# Mutating a nanobody against a PH domain-containing protein

The target is a PH domain-containing protein from Euteleostomi: MQDCRVFSHNQLSGNLLRKFKNSNGWQKLWVVFTNFSLFFYKSHQDDYPLASLPLLGYSVTIPSDSENIHKDYVFKLHFKSHVYYFRSESEYSFERWMEVIRSATTSASRNQVPSRKETSPY

The starting nanobody, numbered sequentially: QVQLVESGGGLVQAGGSLRLSCAASGSTSRILMTGWYRQAPGKQRELVAAIMRSGRKYYADSVKGRFTLSRDNAKNTVYLQMNSLKPEDTAVYYCNVFLERDYWGQGTQVTVSS

Predicted structure:
Amino acid sequence: MQDCRVFSHNQLSGNLLRKFKNSNGWQKLWVVFTNFSLFFYKSHQDDYPLASLPLLGYSVTIPSDSENIHKDYVFKLHFKSHVYYFRSESEYSFERWMEVIRSATTSASRNQVPSRKETSPY
Amino acid sequence: QVQLVESGGGLVQAGGSLRLSCAASGSTSRILMTGWYRQAPGKQRELVAAIMRSGRKYYADSVKGRFTLSRDNAKNTVYLQMNSLKPEDTAVYYCNVFLERDYWGQGTQVTVSS
């Protein structure tokens, strides 16, 4: 049933696959959404994130067919030149992640400063 | 690619009911989520209720038990039945669909007087 842990509408953790910058590889990460940001870990047992992504300014879309991503449950985070692709491994997880991330990207800004600067996963 | 037509807002006394409708037209076959947001003056837009393509529903804690979201797939229409309305439910209610991106209706005013 759960490939993610839901604490509230604005808090979620679970596995997502993040696309490598090359065309076909995906990195499985433990991802925590909290405080309008995503935090990326190698596993749920790690205390320290590899990277973080503040969502202020990002848009969430579904990749077009022309982007040649032949996987289910894919979404795209995009802000200016920053583009990241993620996918879930189930419809339930996909719907949960879409709900919290879209809510964060559509809310008016809050007075929150990310604790870590954005880092490339490549 | 998607047009949304909202209806059903208005003025109602506390304890009353309203039913909002949102009809979607255009390229609707791949809609992933449909729902309602609301925004009161001076406040942030908040998600009120949503229904996913799978049929799974979400309700904000402030409306659980009072609001019911339903979907008529043949008409591409969702309804928000709002019962036991309170003055704090006063807001502009926006229909939203997520297809390849978010699409928004024009908003409909709901005003609940005490």

Every structure here is computed, and every verdict on binding is a prediction rather than a measurement.

## Met52→Tyr

Does Met52→Tyr, in the binder's CDR2, compromise recognition of the target?

Result: No, predicted recognition improves, and this candidate becomes the current lead. Like methionine, tyrosine lies against target Glu95 and Glu99, but it adds a hydrogen bond to Glu99, which may contribute to the gain. Binder Tyr37 also picks up a hydrogen bond to target Ser103.

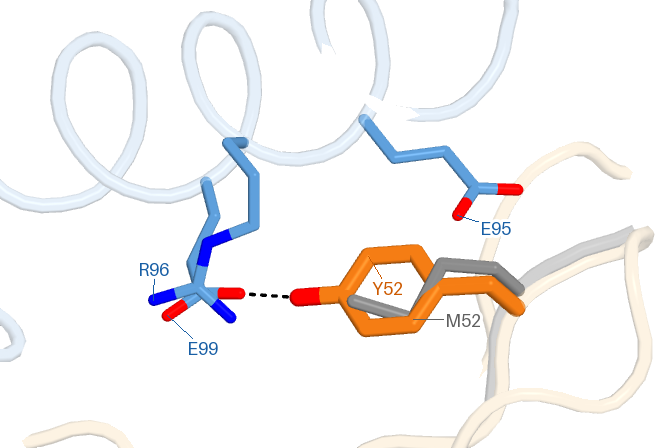
Met52→Tyr, with the old side chain gray, the new one orange, and target Glu95, Arg96 and Glu99 blue. These views use one predicted model apiece and draw its polar contacts as dashes; only those that persist from model to model count as bonds in the text.

## Tyr58→Ser

How should the CDR2 mutation Tyr58→Ser rank against the current lead?

Result: Above it in predicted binding, so the mutation is kept. Tyrosine rests against target His9 and Glu99, whereas serine hydrogen-bonds to Glu99. A small polar side chain seems to suit this carboxylate better than a ring.

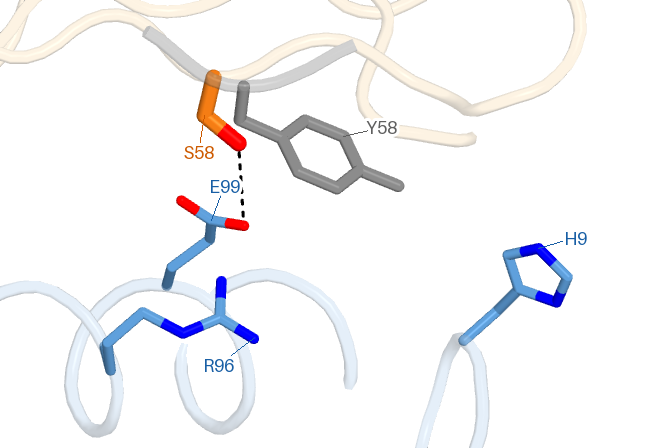
Tyr58→Ser beside target His9, Arg96 and Glu99.

## Tyr52→Phe

Does the Tyr52→Phe candidate bind less well than the current lead?

Result: Yes, it is predicted to bind far less well. The mutation removes the hydroxyl from a residue that hydrogen-bonds to target Glu99, and no reliable pose emerges. Losing that bond is at most a partial explanation, since the starting methionine docks without it.

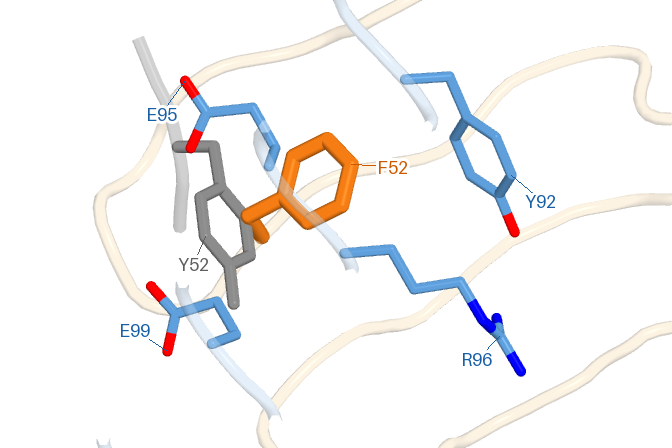
Tyr52→Phe beside target Tyr92, Glu95, Arg96 and Glu99.

## Ser54→His and Asp102→Tyr

How does a candidate with Ser54→His in CDR2 and Asp102→Tyr in CDR3 compare with the current lead in affinity?

Result: Its predicted affinity falls far short. In the lead, binder Ser54 hydrogen-bonds to target Glu95, and binder Asp102 forms a salt bridge with target Arg102. Bulky rings could disturb both, but the candidate cannot be placed with confidence, and neither mutation can be blamed alone.

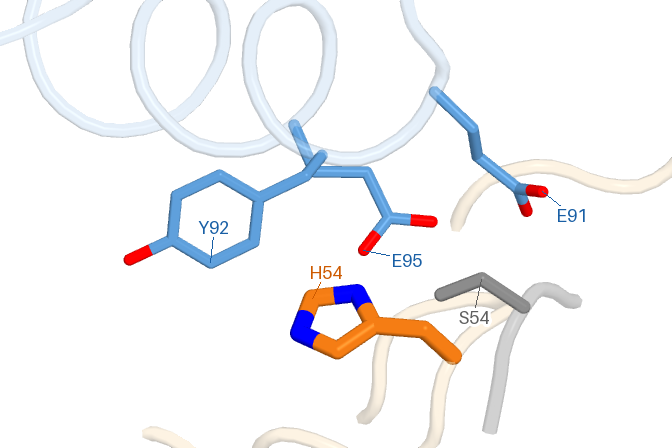
Ser54→His beside target Glu91, Tyr92 and Glu95.

## Asp102→Glu

Does Asp102→Glu in the binder compromise recognition?

Result: Yes, predicted recognition suffers greatly. Glutamate keeps the salt bridge to target Arg102, but the binder shifts. Its framework residues Tyr37, Leu47 and Trp104 lose their respective contacts with target Ser103, Glu99 and Thr106. The extra methylene apparently preserves the charge pair at the expense of the surrounding fit.

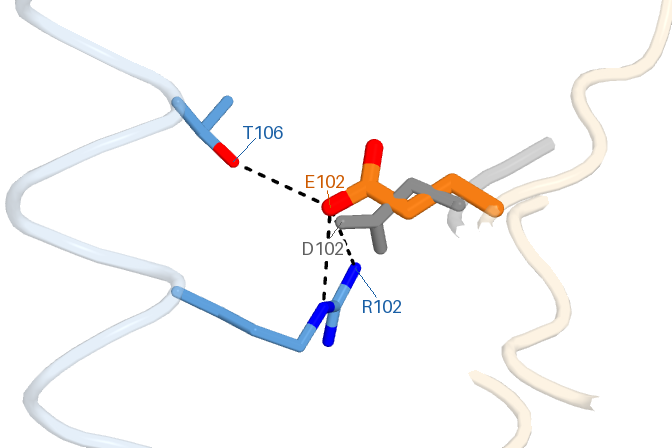
Asp102→Glu beside target Arg102 and Thr106.

## Asp102→His

Where does the Asp102→His candidate rank against the current lead?

Result: Far below it in predicted binding. No dependable pose is found, but a largely neutral imidazole is probably a poor substitute for the carboxylate that pairs with target Arg102.

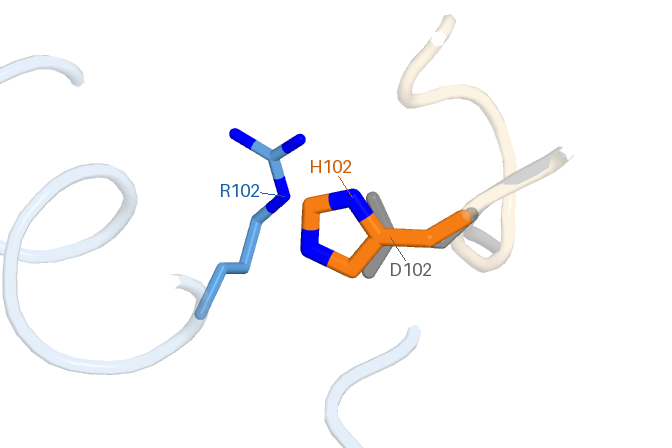
Asp102→His, overlaid on the lead's pose, beside target Arg102.

## Glu100→Leu

Does Glu100→Leu, in CDR3, weaken binding relative to the current lead?

Result: Yes, modelled binding is much weaker. The backbone hydrogen bond between binder Glu100 and target Ile62 disappears, and leucine touches target Ser103 instead. Binder Phe98 also loses target Val60 and Thr61, suggesting that a side-chain change can unseat a loop held through its backbone.

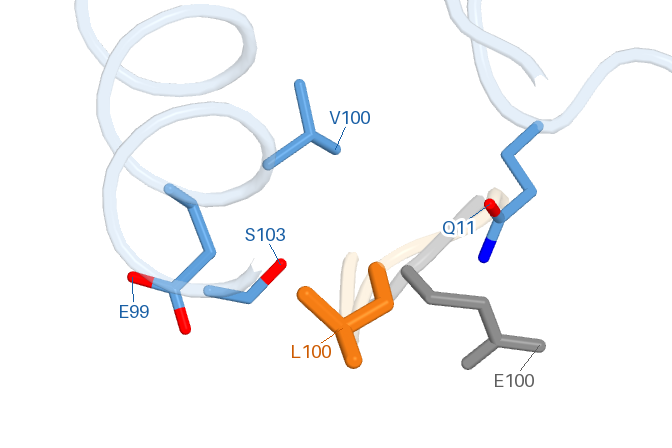
Glu100→Leu, with the old binder overlaid on the new pose, beside target Gln11, Glu99, Val100 and Ser103.

## Asp102→Ser

How does the Asp102→Ser candidate compare with the current lead in affinity?

Result: It is predicted to fall far short. Serine offers target Arg102 a hydrogen bond in place of the salt bridge, and binder Tyr37 loses its bond to target Ser103. Polarity without negative charge appears insufficient here.

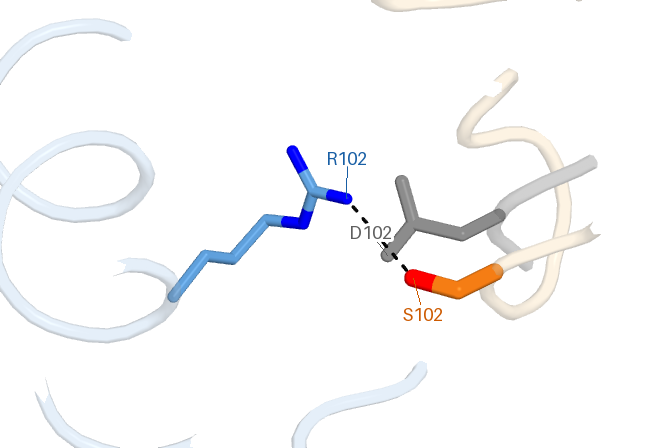
Asp102→Ser beside target Arg102.

## Phe98→Tyr

Is recognition compromised by Phe98→Tyr in CDR3?

Result: Yes, severely, according to the prediction. Phenylalanine nestles among target Val60, Thr61, Ile62, Met98 and Arg102. Burying a hydroxyl in this largely nonpolar patch may be costly, though there is no trustworthy pose to confirm it.

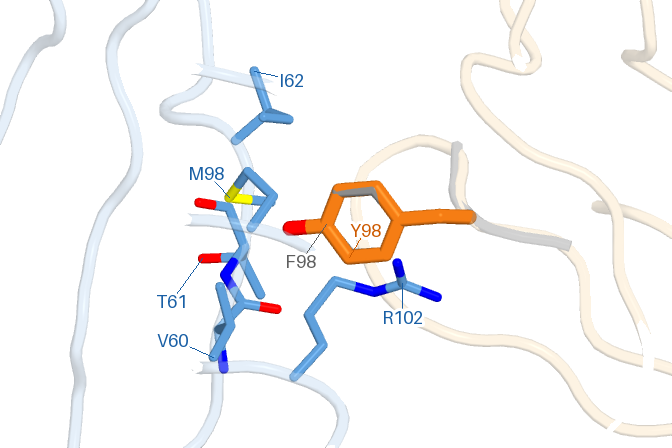
Phe98→Tyr, overlaid on the lead's pose, among target Val60, Thr61, Ile62, Met98 and Arg102.

## Tyr52→Phe and Ser54→Phe

How should a candidate combining Tyr52→Phe and Ser54→Phe rank against the current lead?

Result: Far below it in computed binding. CDR2 gives up two hydroxyls, at positions that hydrogen-bond to target Glu99 and Glu95, and the binder's placement becomes uncertain. Tyr52→Phe is already very damaging alone, so the effect of Ser54→Phe is unknown.

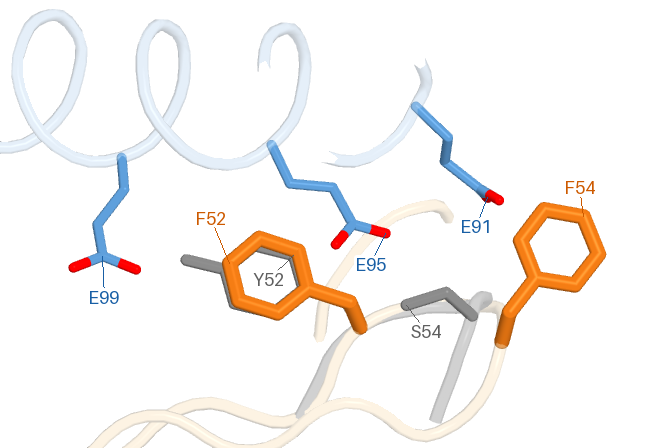
Tyr52→Phe and Ser54→Phe, overlaid on the lead's pose, beside target Glu91, Glu95 and Glu99.

## Leu32→Ile and Asp102→Glu

Does a candidate with Leu32→Ile in CDR1 and Asp102→Glu in CDR3 bind less well than the current lead?

Result: Yes, it is expected to bind far less well. Isoleucine retains leucine's contacts with target Ile62 and Phe94, and glutamate still pairs with target Arg102. However, the pose shifts, and binder Tyr37, Leu47 and Tyr52 each lose an interaction. This resembles Asp102→Glu alone and says little about isoleucine.

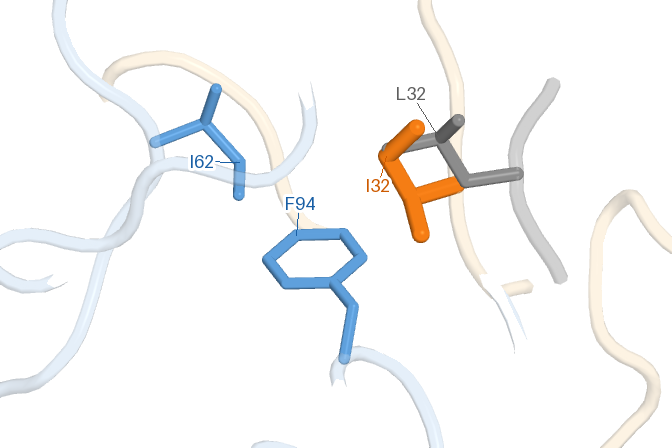
Leu32→Ile beside target Ile62 and Phe94.

## Ser58→His

How does the affinity of the Ser58→His candidate compare with the current lead's?

Result: Its computed affinity is far lower. Histidine hydrogen-bonds to target Glu99 just as serine does, so the local contacts do not explain the drop. Binder Phe98 loses target Val60 and Thr61, hinting that bulk here disturbs the fit elsewhere.

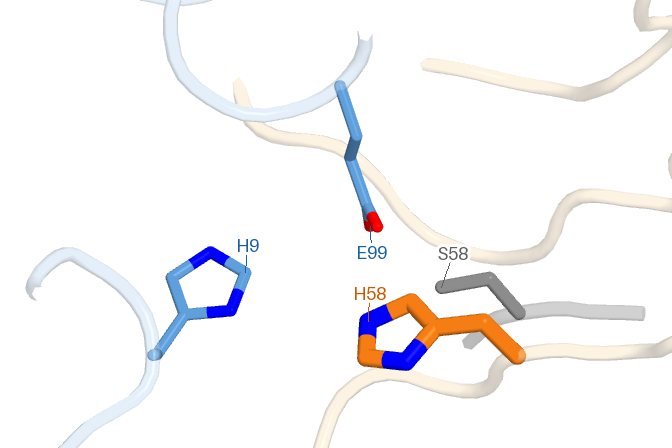
Ser58→His beside target His9 and Glu99.

## Tyr52→Lys and Phe98→Gln

Do the binder mutations Tyr52→Lys and Phe98→Gln together compromise recognition?

Result: Yes, modelled recognition is much poorer, with no convincing pose. Lysine could in principle pair with target Glu95 or Glu99, while glutamine puts a polar amide where a ring meets target Val60, Ile62 and Met98. Lost aromatic packing is a plausible cause, but the two effects cannot be separated.

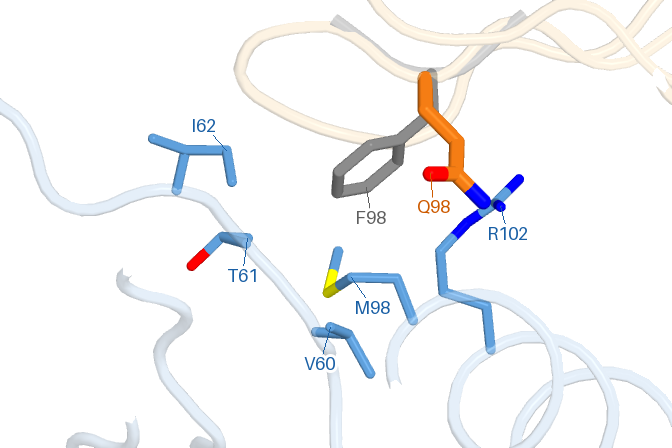
Phe98→Gln, overlaid on the lead's pose, among target Val60, Thr61, Ile62, Met98 and Arg102.

## Tyr52→Leu and Ser54→Asp

Where does a candidate with Tyr52→Leu and Ser54→Asp rank against the current lead?

Result: Far below it in predicted binding. The binder docks differently, with leucine against target Glu91 and Tyr92 rather than Glu95 and Glu99. Aspartate loses serine's bond to target Glu95 and finds no lasting partner. Repulsion from this acidic helix may contribute, though neither mutation is tested alone.

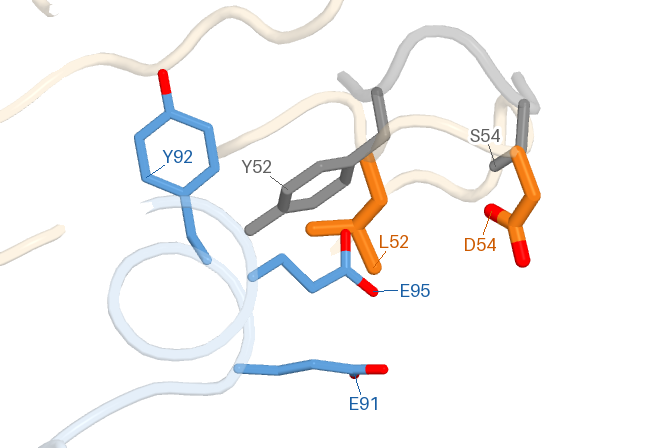
Tyr52→Leu and Ser54→Asp, with the old binder overlaid on the new pose, beside target Glu91, Tyr92 and Glu95.

## Leu32→Phe and Leu99→Gly

Does a candidate with Leu32→Phe in CDR1 and Leu99→Gly in CDR3 bind less well than the current lead?

Result: No, it is predicted to bind better, and it becomes the current lead. Phenylalanine keeps leucine's contacts with target Ile62 and Phe94 and also reaches Glu95 and Met98. Binder Leu99 only grazes target Ile62, whereas glycine forms a backbone hydrogen bond with it, taking over from binder Glu100. That glutamate now rests on target Ser64.

Binder Arg30 gains a salt bridge to target Asp65, and binder Tyr37 switches its hydrogen bond from target Ser103 to Arg102. Fuller hydrophobic packing and a more flexible loop may both help, but the credit cannot be divided.

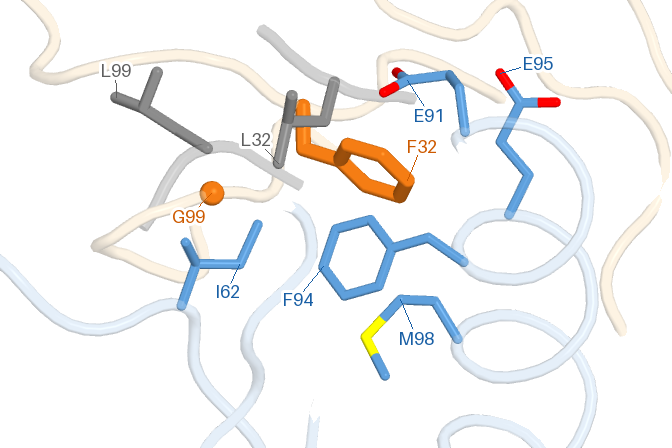
Leu32→Phe and Leu99→Gly among target Ile62, Glu91, Phe94, Glu95 and Met98.

## Tyr52→His

How does the Tyr52→His candidate compare with the current lead in affinity?

Result: Its predicted affinity falls short, so tyrosine stays. In this lead, binder Tyr52 touches only target Glu95. Histidine keeps that contact and hydrogen-bonds to target Glu99, which also gains a salt bridge with binder Arg56. These added contacts do not explain the loss, and they suggest that bonding to Glu99 is not all that matters at this position.

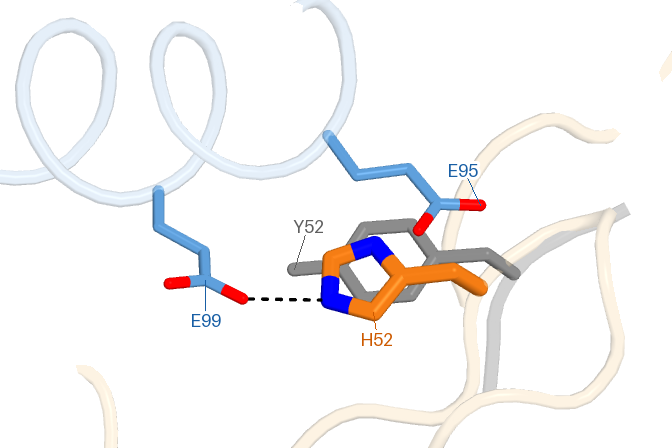
Tyr52→His beside target Glu95 and Glu99.

## What the target wants from a binder

The best design carries Leu32→Phe, Met52→Tyr, Tyr58→Ser and Leu99→Gly. Its interface is modelled with confidence, and it is predicted to bind far better than the starting nanobody.

Its sequence: QVQLVESGGGLVQAGGSLRLSCAASGSTSRIFMTGWYRQAPGKQRELVAAIYRSGRKSYADSVKGRFTLSRDNAKNTVYLQMNSLKPEDTAVYYCNVFGERDYWGQGTQVTVSS

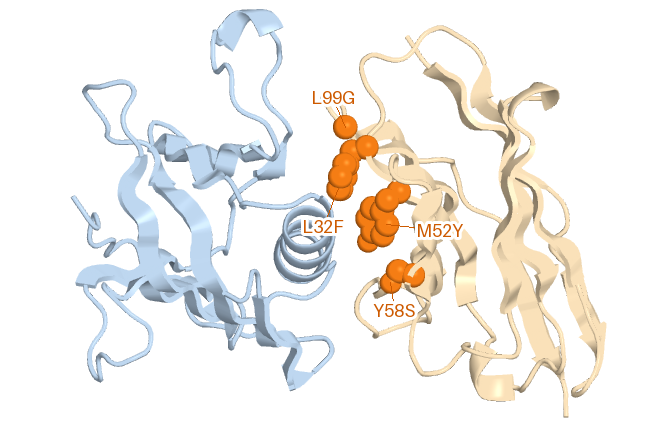
The final complex, with the target pale blue, the binder pale orange, and side chains that differ from the start as orange spheres.

The predictions favor phenylalanine at binder position 98, against the nonpolar patch around target Ile62 and Met98. They also favor binder Phe32 and Gly99 as a pair, one extending the packing and the other bonding to the backbone of target Ile62. Facing target Glu95 and Glu99, they prefer tyrosine at binder position 52 and a small, polar serine at 58. Binder Ser54 bonds to the same helix, although it is never changed alone. Opposite target Arg102, they favor the short, negatively charged side chain of binder Asp102.

In the binder, the predictions argue against lengthening or neutralizing Asp102, adding a hydroxyl to Phe98, removing one from Tyr52, placing a ring at position 58, or replacing Glu100 with leucine.